User: What surface does this nanobody cover on its target, ATP synthase mitochondrial F1 complex assembly factor 1 from Pentapetalae?

Target sequence: MKTKLYHLLEHRAADCRYFVIPVWKGSGYTTMFMQVQMPHILFTGLEDYKARGTQAAPYFTVSHYKEFAETKDLVLIRGDIVFVNKLTDSEAKWLLETAQSFYLNDTRYKLVERFNKKTSEFDFKDVLRALDMPVM

Starting nanobody: QVQLQESGGGLVQAGGSLRLSCAASGTSLSPLDMGWYRQAPGKERELVAGILTIGFAFYADSVKSRFTISRDNAKNTVYLQMNSLKPEDTAVYYCAAGEFRGRFEDYWGQGTQVTVSS

Predicted complex (target, then binder):
Amino acid sequence: MKTKLYHLLEHRAADCRYFVIPVWKGSGYTTMFMQVQMPHILFTGLEDYKARGTQAAPYFTVSHYKEFAETKDLVLIRGDIVFVNKLTDSEAKWLLETAQSFYLNDTRYKLVERFNKKTSEFDFKDVLRALDMPVM
Amino acid sequence: QVQLQESGGGLVQAGGSLRLSCAASGTSLSPLDMGWYRQAPGKERELVAGILTIGFAFYADSVKSRFTISRDNAKNTVYLQMNSLKPEDTAVYYCAAGEFRGRFEDYWGQGTQVTVSS
């Protein structure tokens, strides 16, 4: 990603460390719990995190590498799927791109801010609507 | 400087209840993940309960269903409601806070003694 986008992501992630993202699984979705401490992003099953807290193992991890940020205006991104039976490659790619869209799009970032700053006012159906997913 | 001050400890009979409070000064609690630890004589300090900035709470198995952690960001305070207390809950209880996701170890309070008698 471009260095300017990485800095925006890093700045917003420092202010908003948590989010929730649905991953479509055919007849429904499963919700991922996103935890951010740049240069790293962790995705854990939301139900796993609610049950085990900090002992819940992530399903998918993302790392950012800034070695070329100044010289090439480029930040390298690596995703590692920890549990391949929990996420496919295409699901993990979509999840990362979707997380980026929530943090880098100004309208979508309002939902991230609400989740982190005014959690009692947060409605997961607004995330479903933003992603054009069925609202049940 | 972040400063954490515990209160509400004391002596209580088994089966009784106590509510611990942790007041923060020098910063707002709202961006901090918060935790309660305890240390009994001759034992390692252990995490008892944690609560994230977003309100998700989790507990050690030994206290699950008996203890409830909560936060009131408007009062800059974290609470530990301890019910159905047992002698094995006797310890010094420490409030702790973290600036990084899922960590509660960047700042510590002085501790408050909880003693549960038979």

Expert: It covers strand residues including Tyr18, Phe33, Gln37 and Leu42, helix residues including Tyr49 and Phe115, and loop residues including Arg17 and Thr54. All structures and binding changes here are computed by a model, and none is measured. Numbering runs sequentially along each chain rather than following an antibody scheme, and every mutation is in the binder.

User: What happens in a candidate with T53D, F100S and R103I?

Expert: The binder's Thr53, in CDR2, grazes target Arg17 and Tyr18. In CDR3, Phe100 rests on target Gln37, and Arg103 has no steady partner. Predicted binding is much weaker, and the model finds no reliable pose. Losing the aromatic ring may matter, but the three effects cannot be separated.

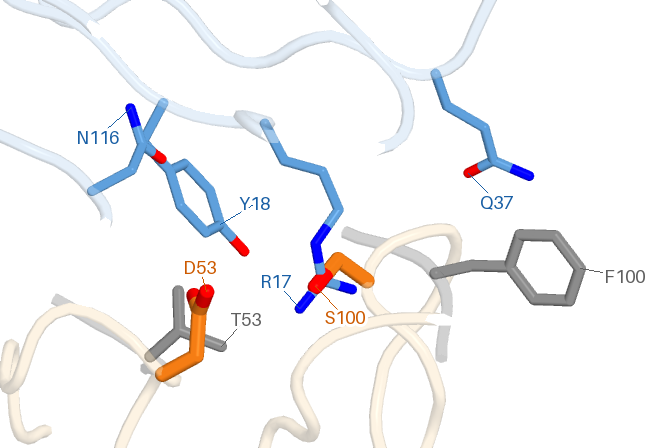
F100S and T53D near target Arg17, Tyr18 and Gln37, with old side chains gray, new ones orange and target residues blue. The close-ups each come from a single predicted structure, whose polar contacts are dashed; the text goes by what most predictions agree on, which may be fewer bonds.

User: How about L52F, I54A and G102F?

Expert: In CDR2, Leu52 and Ile54 both pack against target Tyr18 and Phe33, with the leucine also reaching Tyr49 and the isoleucine Phe115. CDR3's Gly102 brushes target Thr54. The combination is predicted to impair binding severely, leaving no credible pose. Enlarging one side chain and trimming another may spoil the fit against those aromatic rings.

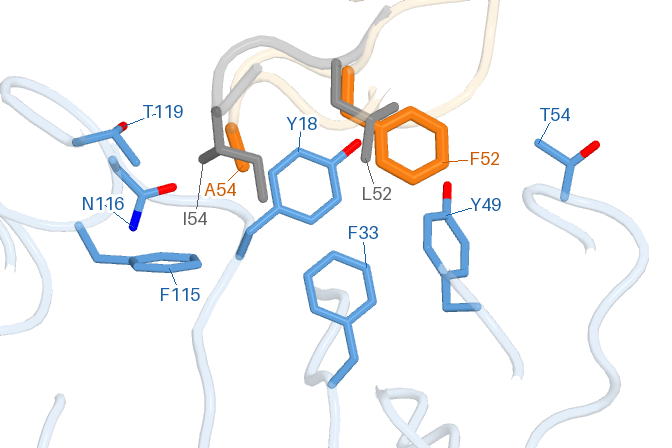
I54A and L52F beside target Tyr18, Phe33, Tyr49 and Phe115.

User: And D33Y, E99V and F104W?

Expert: CDR1's Asp33 forms a salt bridge with target Arg17 and a hydrogen bond with Tyr18. In CDR3, Glu99's backbone bonds to that arginine, while Phe104 skims target Thr54. Predicted binding is far weaker, with no dependable placement. Removing two acidic groups near an arginine is one possible cause.

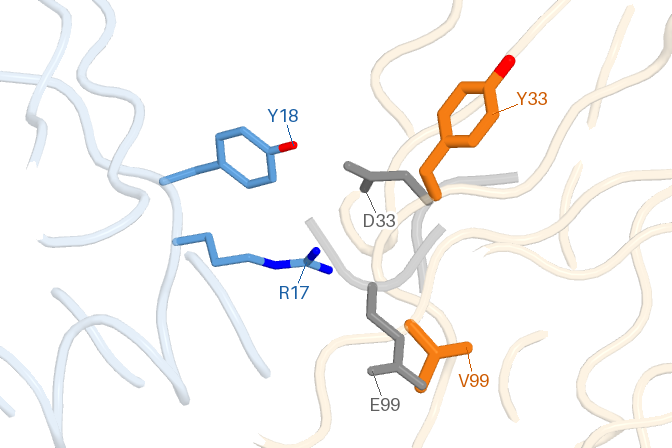
D33Y and E99V next to target Arg17 and Tyr18.

User: What do F58Y and R103I do?

Expert: CDR2's Phe58 lies against target Gly53 and Thr54, and the binder's Arg103 makes no lasting contact. Predicted binding is stronger, making this the current lead.

The pose shifts: Tyr58 packs on target Tyr49 and Gly53, and Ile103 on target His40 and Thr61. The binder's framework Tyr37 gains hydrogen bonds to target Arg52 and Thr54, though its Asp33 loses the salt bridge and its Ile54 loses some packing. The new contacts apparently outweigh the losses, but neither mutation can take sole credit.

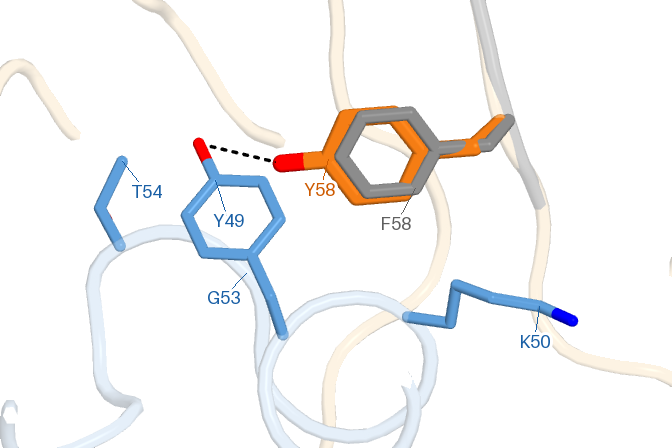
F58Y with target Tyr49, Lys50, Gly53 and Thr54.

User: From there, what about P31V and F104I?

Expert: CDR1's Pro31 has a backbone hydrogen bond to target Arg17, while Phe104 now has no steady contact. The pair is predicted to impair binding greatly, and no convincing pose emerges. Proline restricts the backbone, so replacing it may loosen the loop.

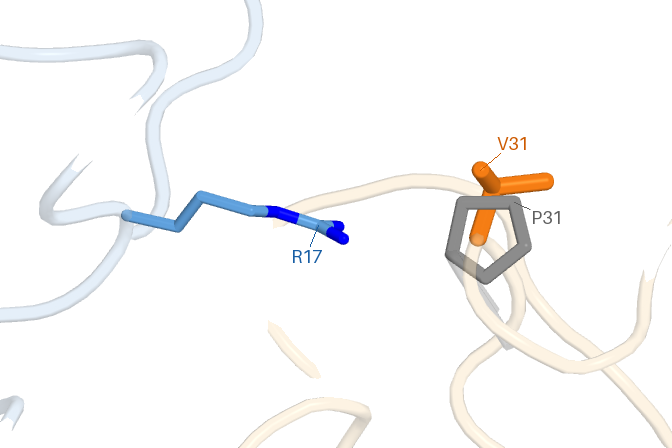
P31V near target Arg17.

User: How do T53W and R101L fare?

Expert: The binder's Thr53 now hydrogen-bonds to target Tyr18, and CDR3's Arg101 has no regular partner. Predicted binding becomes much weaker, without a trustworthy pose. Tryptophan may be too bulky for this small polar site, although the leucine could contribute too.

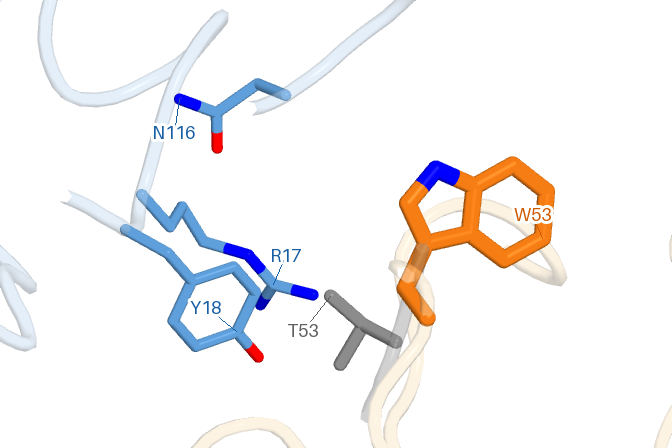
T53W among target Arg17, Tyr18 and Asn116.

User: What about D33F alone?

Expert: The binder's Asp33 hydrogen-bonds to target Tyr18 and packs against it. This one mutation is predicted to impair binding sharply, and the model cannot place the binder confidently. Phenylalanine adds bulk and cannot keep that side-chain bond, which suggests a need for something small and polar.

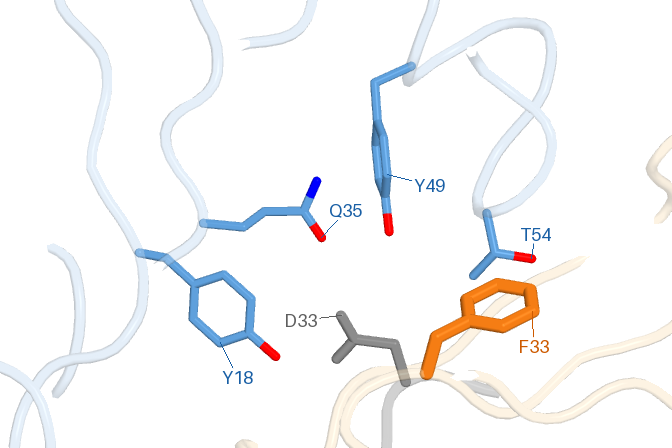
D33F with target Tyr18, Gln35, Tyr49 and Thr54.

User: And R101S alone?

Expert: The binder's Arg101 holds no target residue consistently. The mutation is predicted to improve binding and joins the current lead. Serine makes no steady contact either, but the binder's Asp106 gains a hydrogen bond to target Thr54, while its Leu47 leaves target Gly53. The benefit seems indirect, perhaps because a small side chain lets CDR3 settle differently.

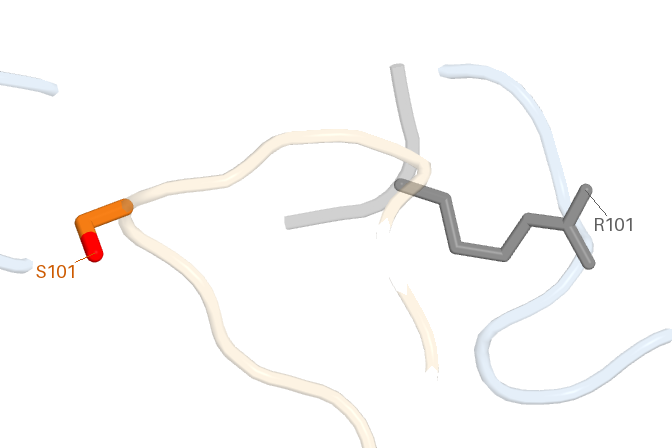
R101S, with no target residue close enough to be drawn.

User: What does G102N do next door?

Expert: The binder's Gly102 has no steady contact at this stage. With asparagine, predicted binding is far weaker. The new residue has no partner either, so contacts do not explain the result. This loop conformation may depend on glycine's backbone freedom.

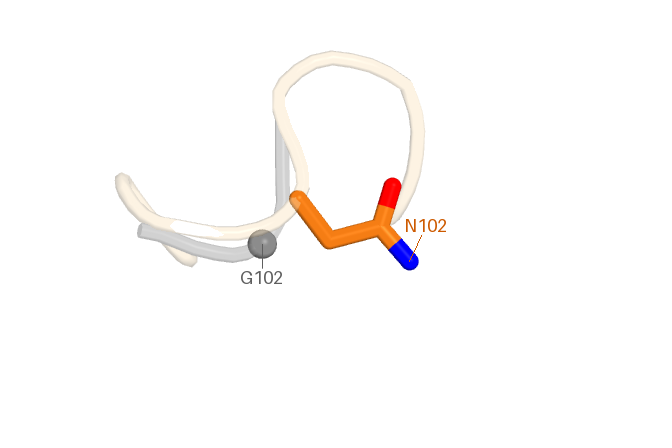
G102N, with no target residue within drawing range.

User: How about D106T?

Expert: CDR3's Asp106 hydrogen-bonds to target Thr54 and Gln55 and packs on the former. Predicted binding is essentially unchanged, so the current lead stays. Threonine only brushes those two residues, suggesting that the aspartate's bonds add little overall.

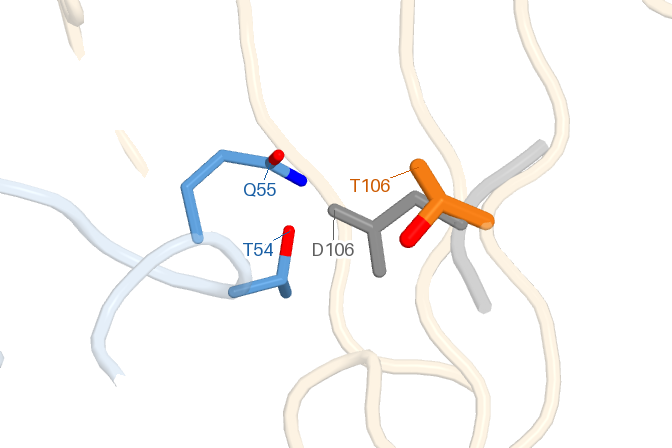
D106T beside target Thr54 and Gln55.

User: What happens with D33M and L52M?

Expert: The binder's Asp33 bonds to target Tyr18, and its Leu52 nestles against target Tyr18, Phe33 and Tyr49. Predicted binding is much weaker, with no reliable pose. As with tyrosine and phenylalanine, a larger, less polar replacement for Asp33 may be responsible, though the second methionine clouds that inference.

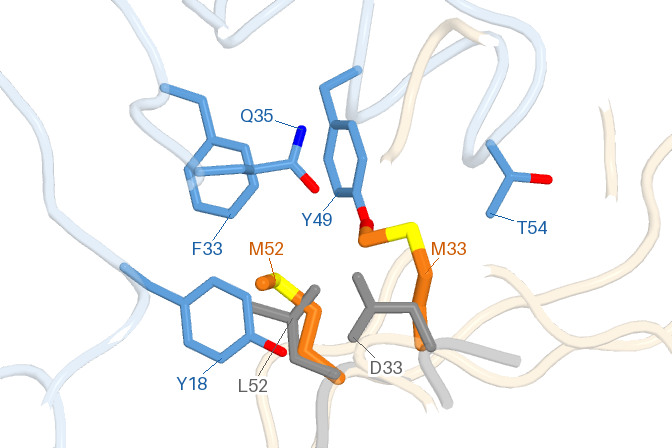
L52M and D33M near target Tyr18, Phe33 and Tyr49.

User: And F56W with G98T?

Expert: CDR2's Phe56 now only grazes target Thr119, and CDR3's Gly98 only grazes target Thr54. Together the mutations are predicted to improve binding, and both enter the current lead.

Trp56 packs on target Lys50, and Thr98 on target Thr54. The binder's Glu99 gains backbone bonds to target Arg17 and Gln37, while a few contacts elsewhere lapse. Both larger side chains plausibly fill spare room, with tryptophan's broad ring suiting the lysine's hydrocarbon stem.

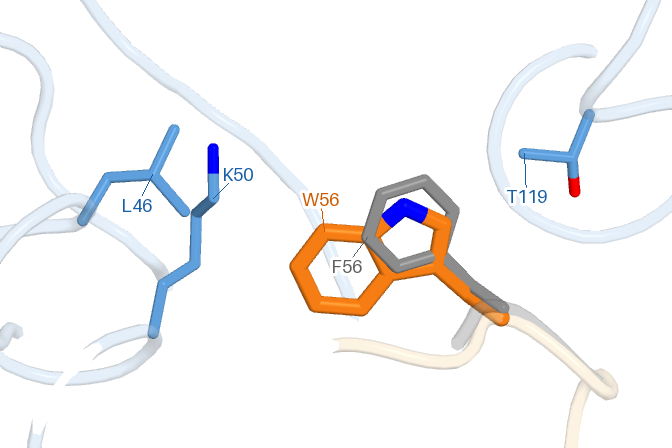
F56W with target Leu46, Lys50 and Thr119.

User: What about L29S, T53D and F100S?

Expert: CDR1's Leu29 has no steady partner, and the binder's Thr53 bonds to target Tyr18. Its Phe100 now covers a patch formed by target Gln35, Val36, Gln37, His40 and Leu42. Predicted binding is far weaker.

The binder's Asp53 gains a salt bridge to target Arg17, but its Ser29 and Ser100 make only glancing contacts, and its Pro31 and Glu99 lose backbone bonds. Uncovering the patch probably costs more than the bridge returns.

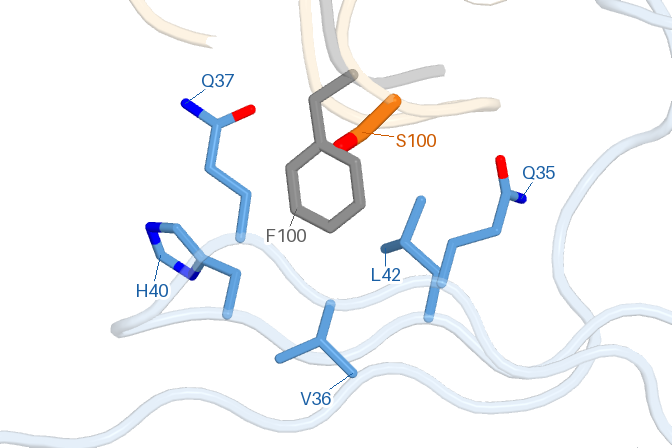
F100S against target Gln35, Val36, Gln37, His40 and Leu42.

User: What if T53D is paired with S28T?

Expert: CDR1's Ser28 makes no steady contact, and Thr53 has its bonds to target Tyr18. This candidate is predicted to impair binding. Thr28 finds no partner, while Asp53 bonds to target Tyr18 and bridges to Arg17. The binder's Pro31 loses its bond to that arginine, and its Glu99 the bond to target Gln37, so the bridge may come at the expense of existing interactions.

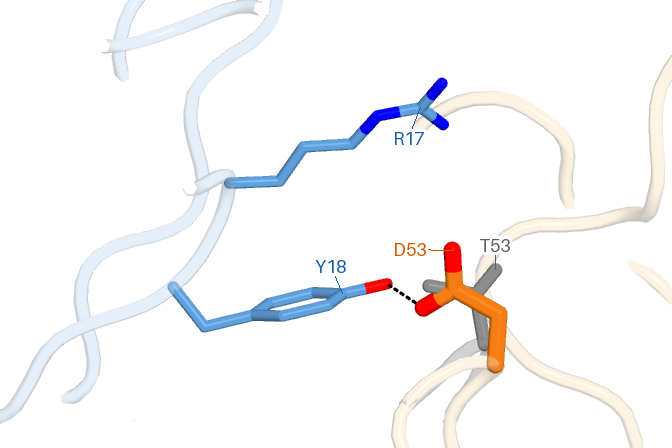
T53D beside target Arg17 and Tyr18.

User: And F100S with G102N?

Expert: The binder's Phe100 covers the patch around target Gln37, and its Gly102 just reaches target Leu42. Much weaker binding is predicted. Ser100 hydrogen-bonds to target Arg17 instead of covering the patch, and Asn102 has no steady contact. Lost packing and lost flexibility could both contribute.

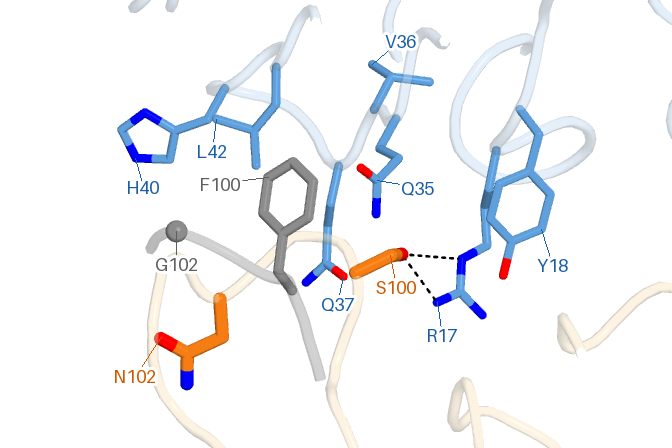
F100S and G102N with target Arg17, Gln37, His40 and Leu42.

User: How do T53D, F100D and D106T fare together?

Expert: The binder's Thr53 bonds to target Tyr18, its Phe100 occupies that same patch, and its Asp106 bonds to target Thr54. Predicted binding is stronger, and all three carry forward in the current lead.

Asp100 forms a salt bridge with target Arg17, while Asp53 and Thr106 bond to and pack on target Tyr18 and Thr54, respectively. The binder's Asp33 switches to target Tyr49, and its Leu32 packs on target Arg17 and Gln37. Its Phe104 now covers the patch, which may explain why Phe100 can be spared. The gain belongs to the combination.

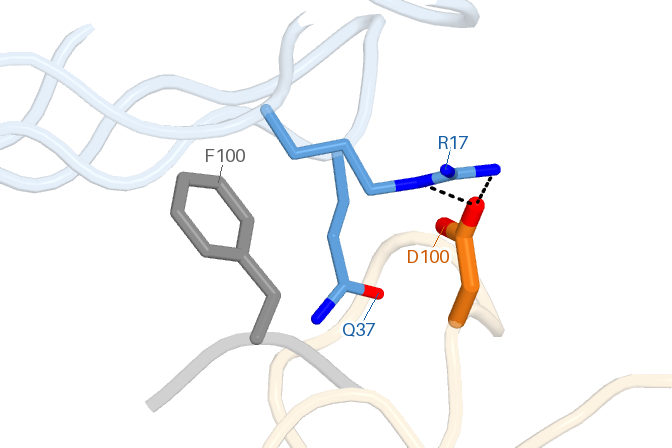
F100D near target Arg17 and Gln37.

User: What does S101L do in that setting?

Expert: The binder's Ser101 now has a backbone hydrogen bond to target Gln37. Leucine is predicted to impair binding. It only brushes that glutamine, the binder's Gly102 loses backbone bonds to target Gln37 and His40, and its Phe104 loses contact with the histidine. Like the earlier arginine, leucine may be too large for the loop to settle well.

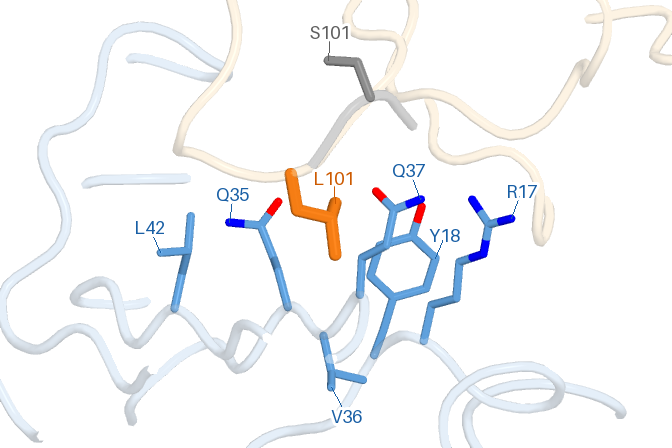
S101L with target Gln35, Val36, Gln37 and Leu42.

User: And E99T, D100S and G102N?

Expert: The binder's Glu99 and Gly102 make backbone bonds to target Gln37, the glycine also bonds to target His40, and Asp100 bridges to target Arg17. Predicted binding stays about the same, so the current lead is kept.

Thr99 and Asn102 make only light contact, but the binder's Ser100 and Ile103 gain backbone bonds to target Gln37. The loop seems to compensate, so neither the salt bridge nor the glycine looks indispensable in every setting.

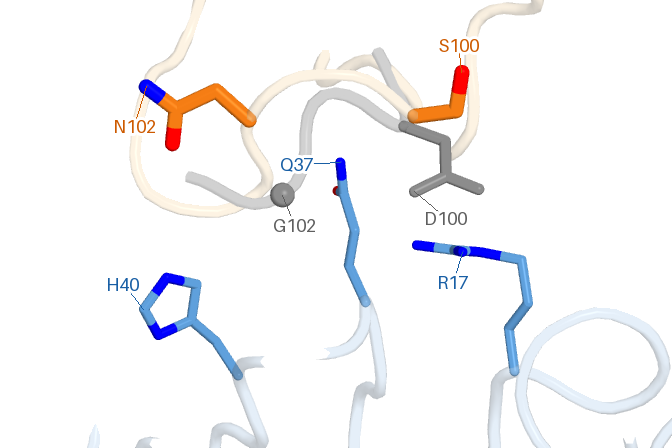
D100S and G102N with target Arg17, Gln37 and His40.

User: Which design comes out best overall?

Expert: The one carrying T53D, F56W, F58Y, G98T, F100D, R101S, R103I and D106T. Its predicted binding is much stronger than the starting nanobody's, and its interface is modelled with confidence.

Final sequence: QVQLQESGGGLVQAGGSLRLSCAASGTSLSPLDMGWYRQAPGKERELVAGILDIGWAYYADSVKSRFTISRDNAKNTVYLQMNSLKPEDTAVYYCAATEDSGIFETYWGQGTQVTVSS

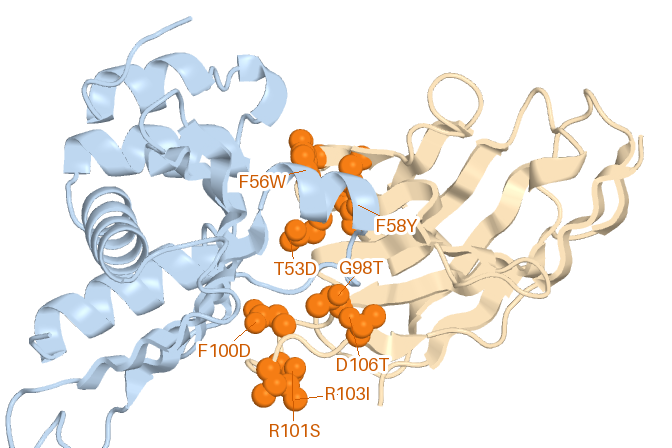
The final complex, with the target pale blue, the binder pale orange and side chains that differ from the start as orange spheres.

User: What does this target want from a binder?

Expert: The predictions favor hydrophobic and aromatic cover from CDR2. The binder's Leu52 and Ile54 pack around target Tyr18, while its Trp56 and Tyr58 lie against target Tyr49 and Lys50. Small polar side chains suit binder positions 33, 53 and 106, which hydrogen-bond to target Tyr49, Tyr18 and Thr54, respectively.

In CDR3, they favor an aromatic ring over the patch around target Gln37 and Leu42, supplied by Phe100 or Phe104, with backbone bonds to the glutamine. A small residue at binder position 101 appears to help. Aspartate at 100 complements target Arg17, though it is favored only in combination.

They argue against bulky, greasy residues at binder position 33, long side chains at 101, and replacing Gly102 on its own. They also discourage giving up Phe100 unless another side chain takes over its patch.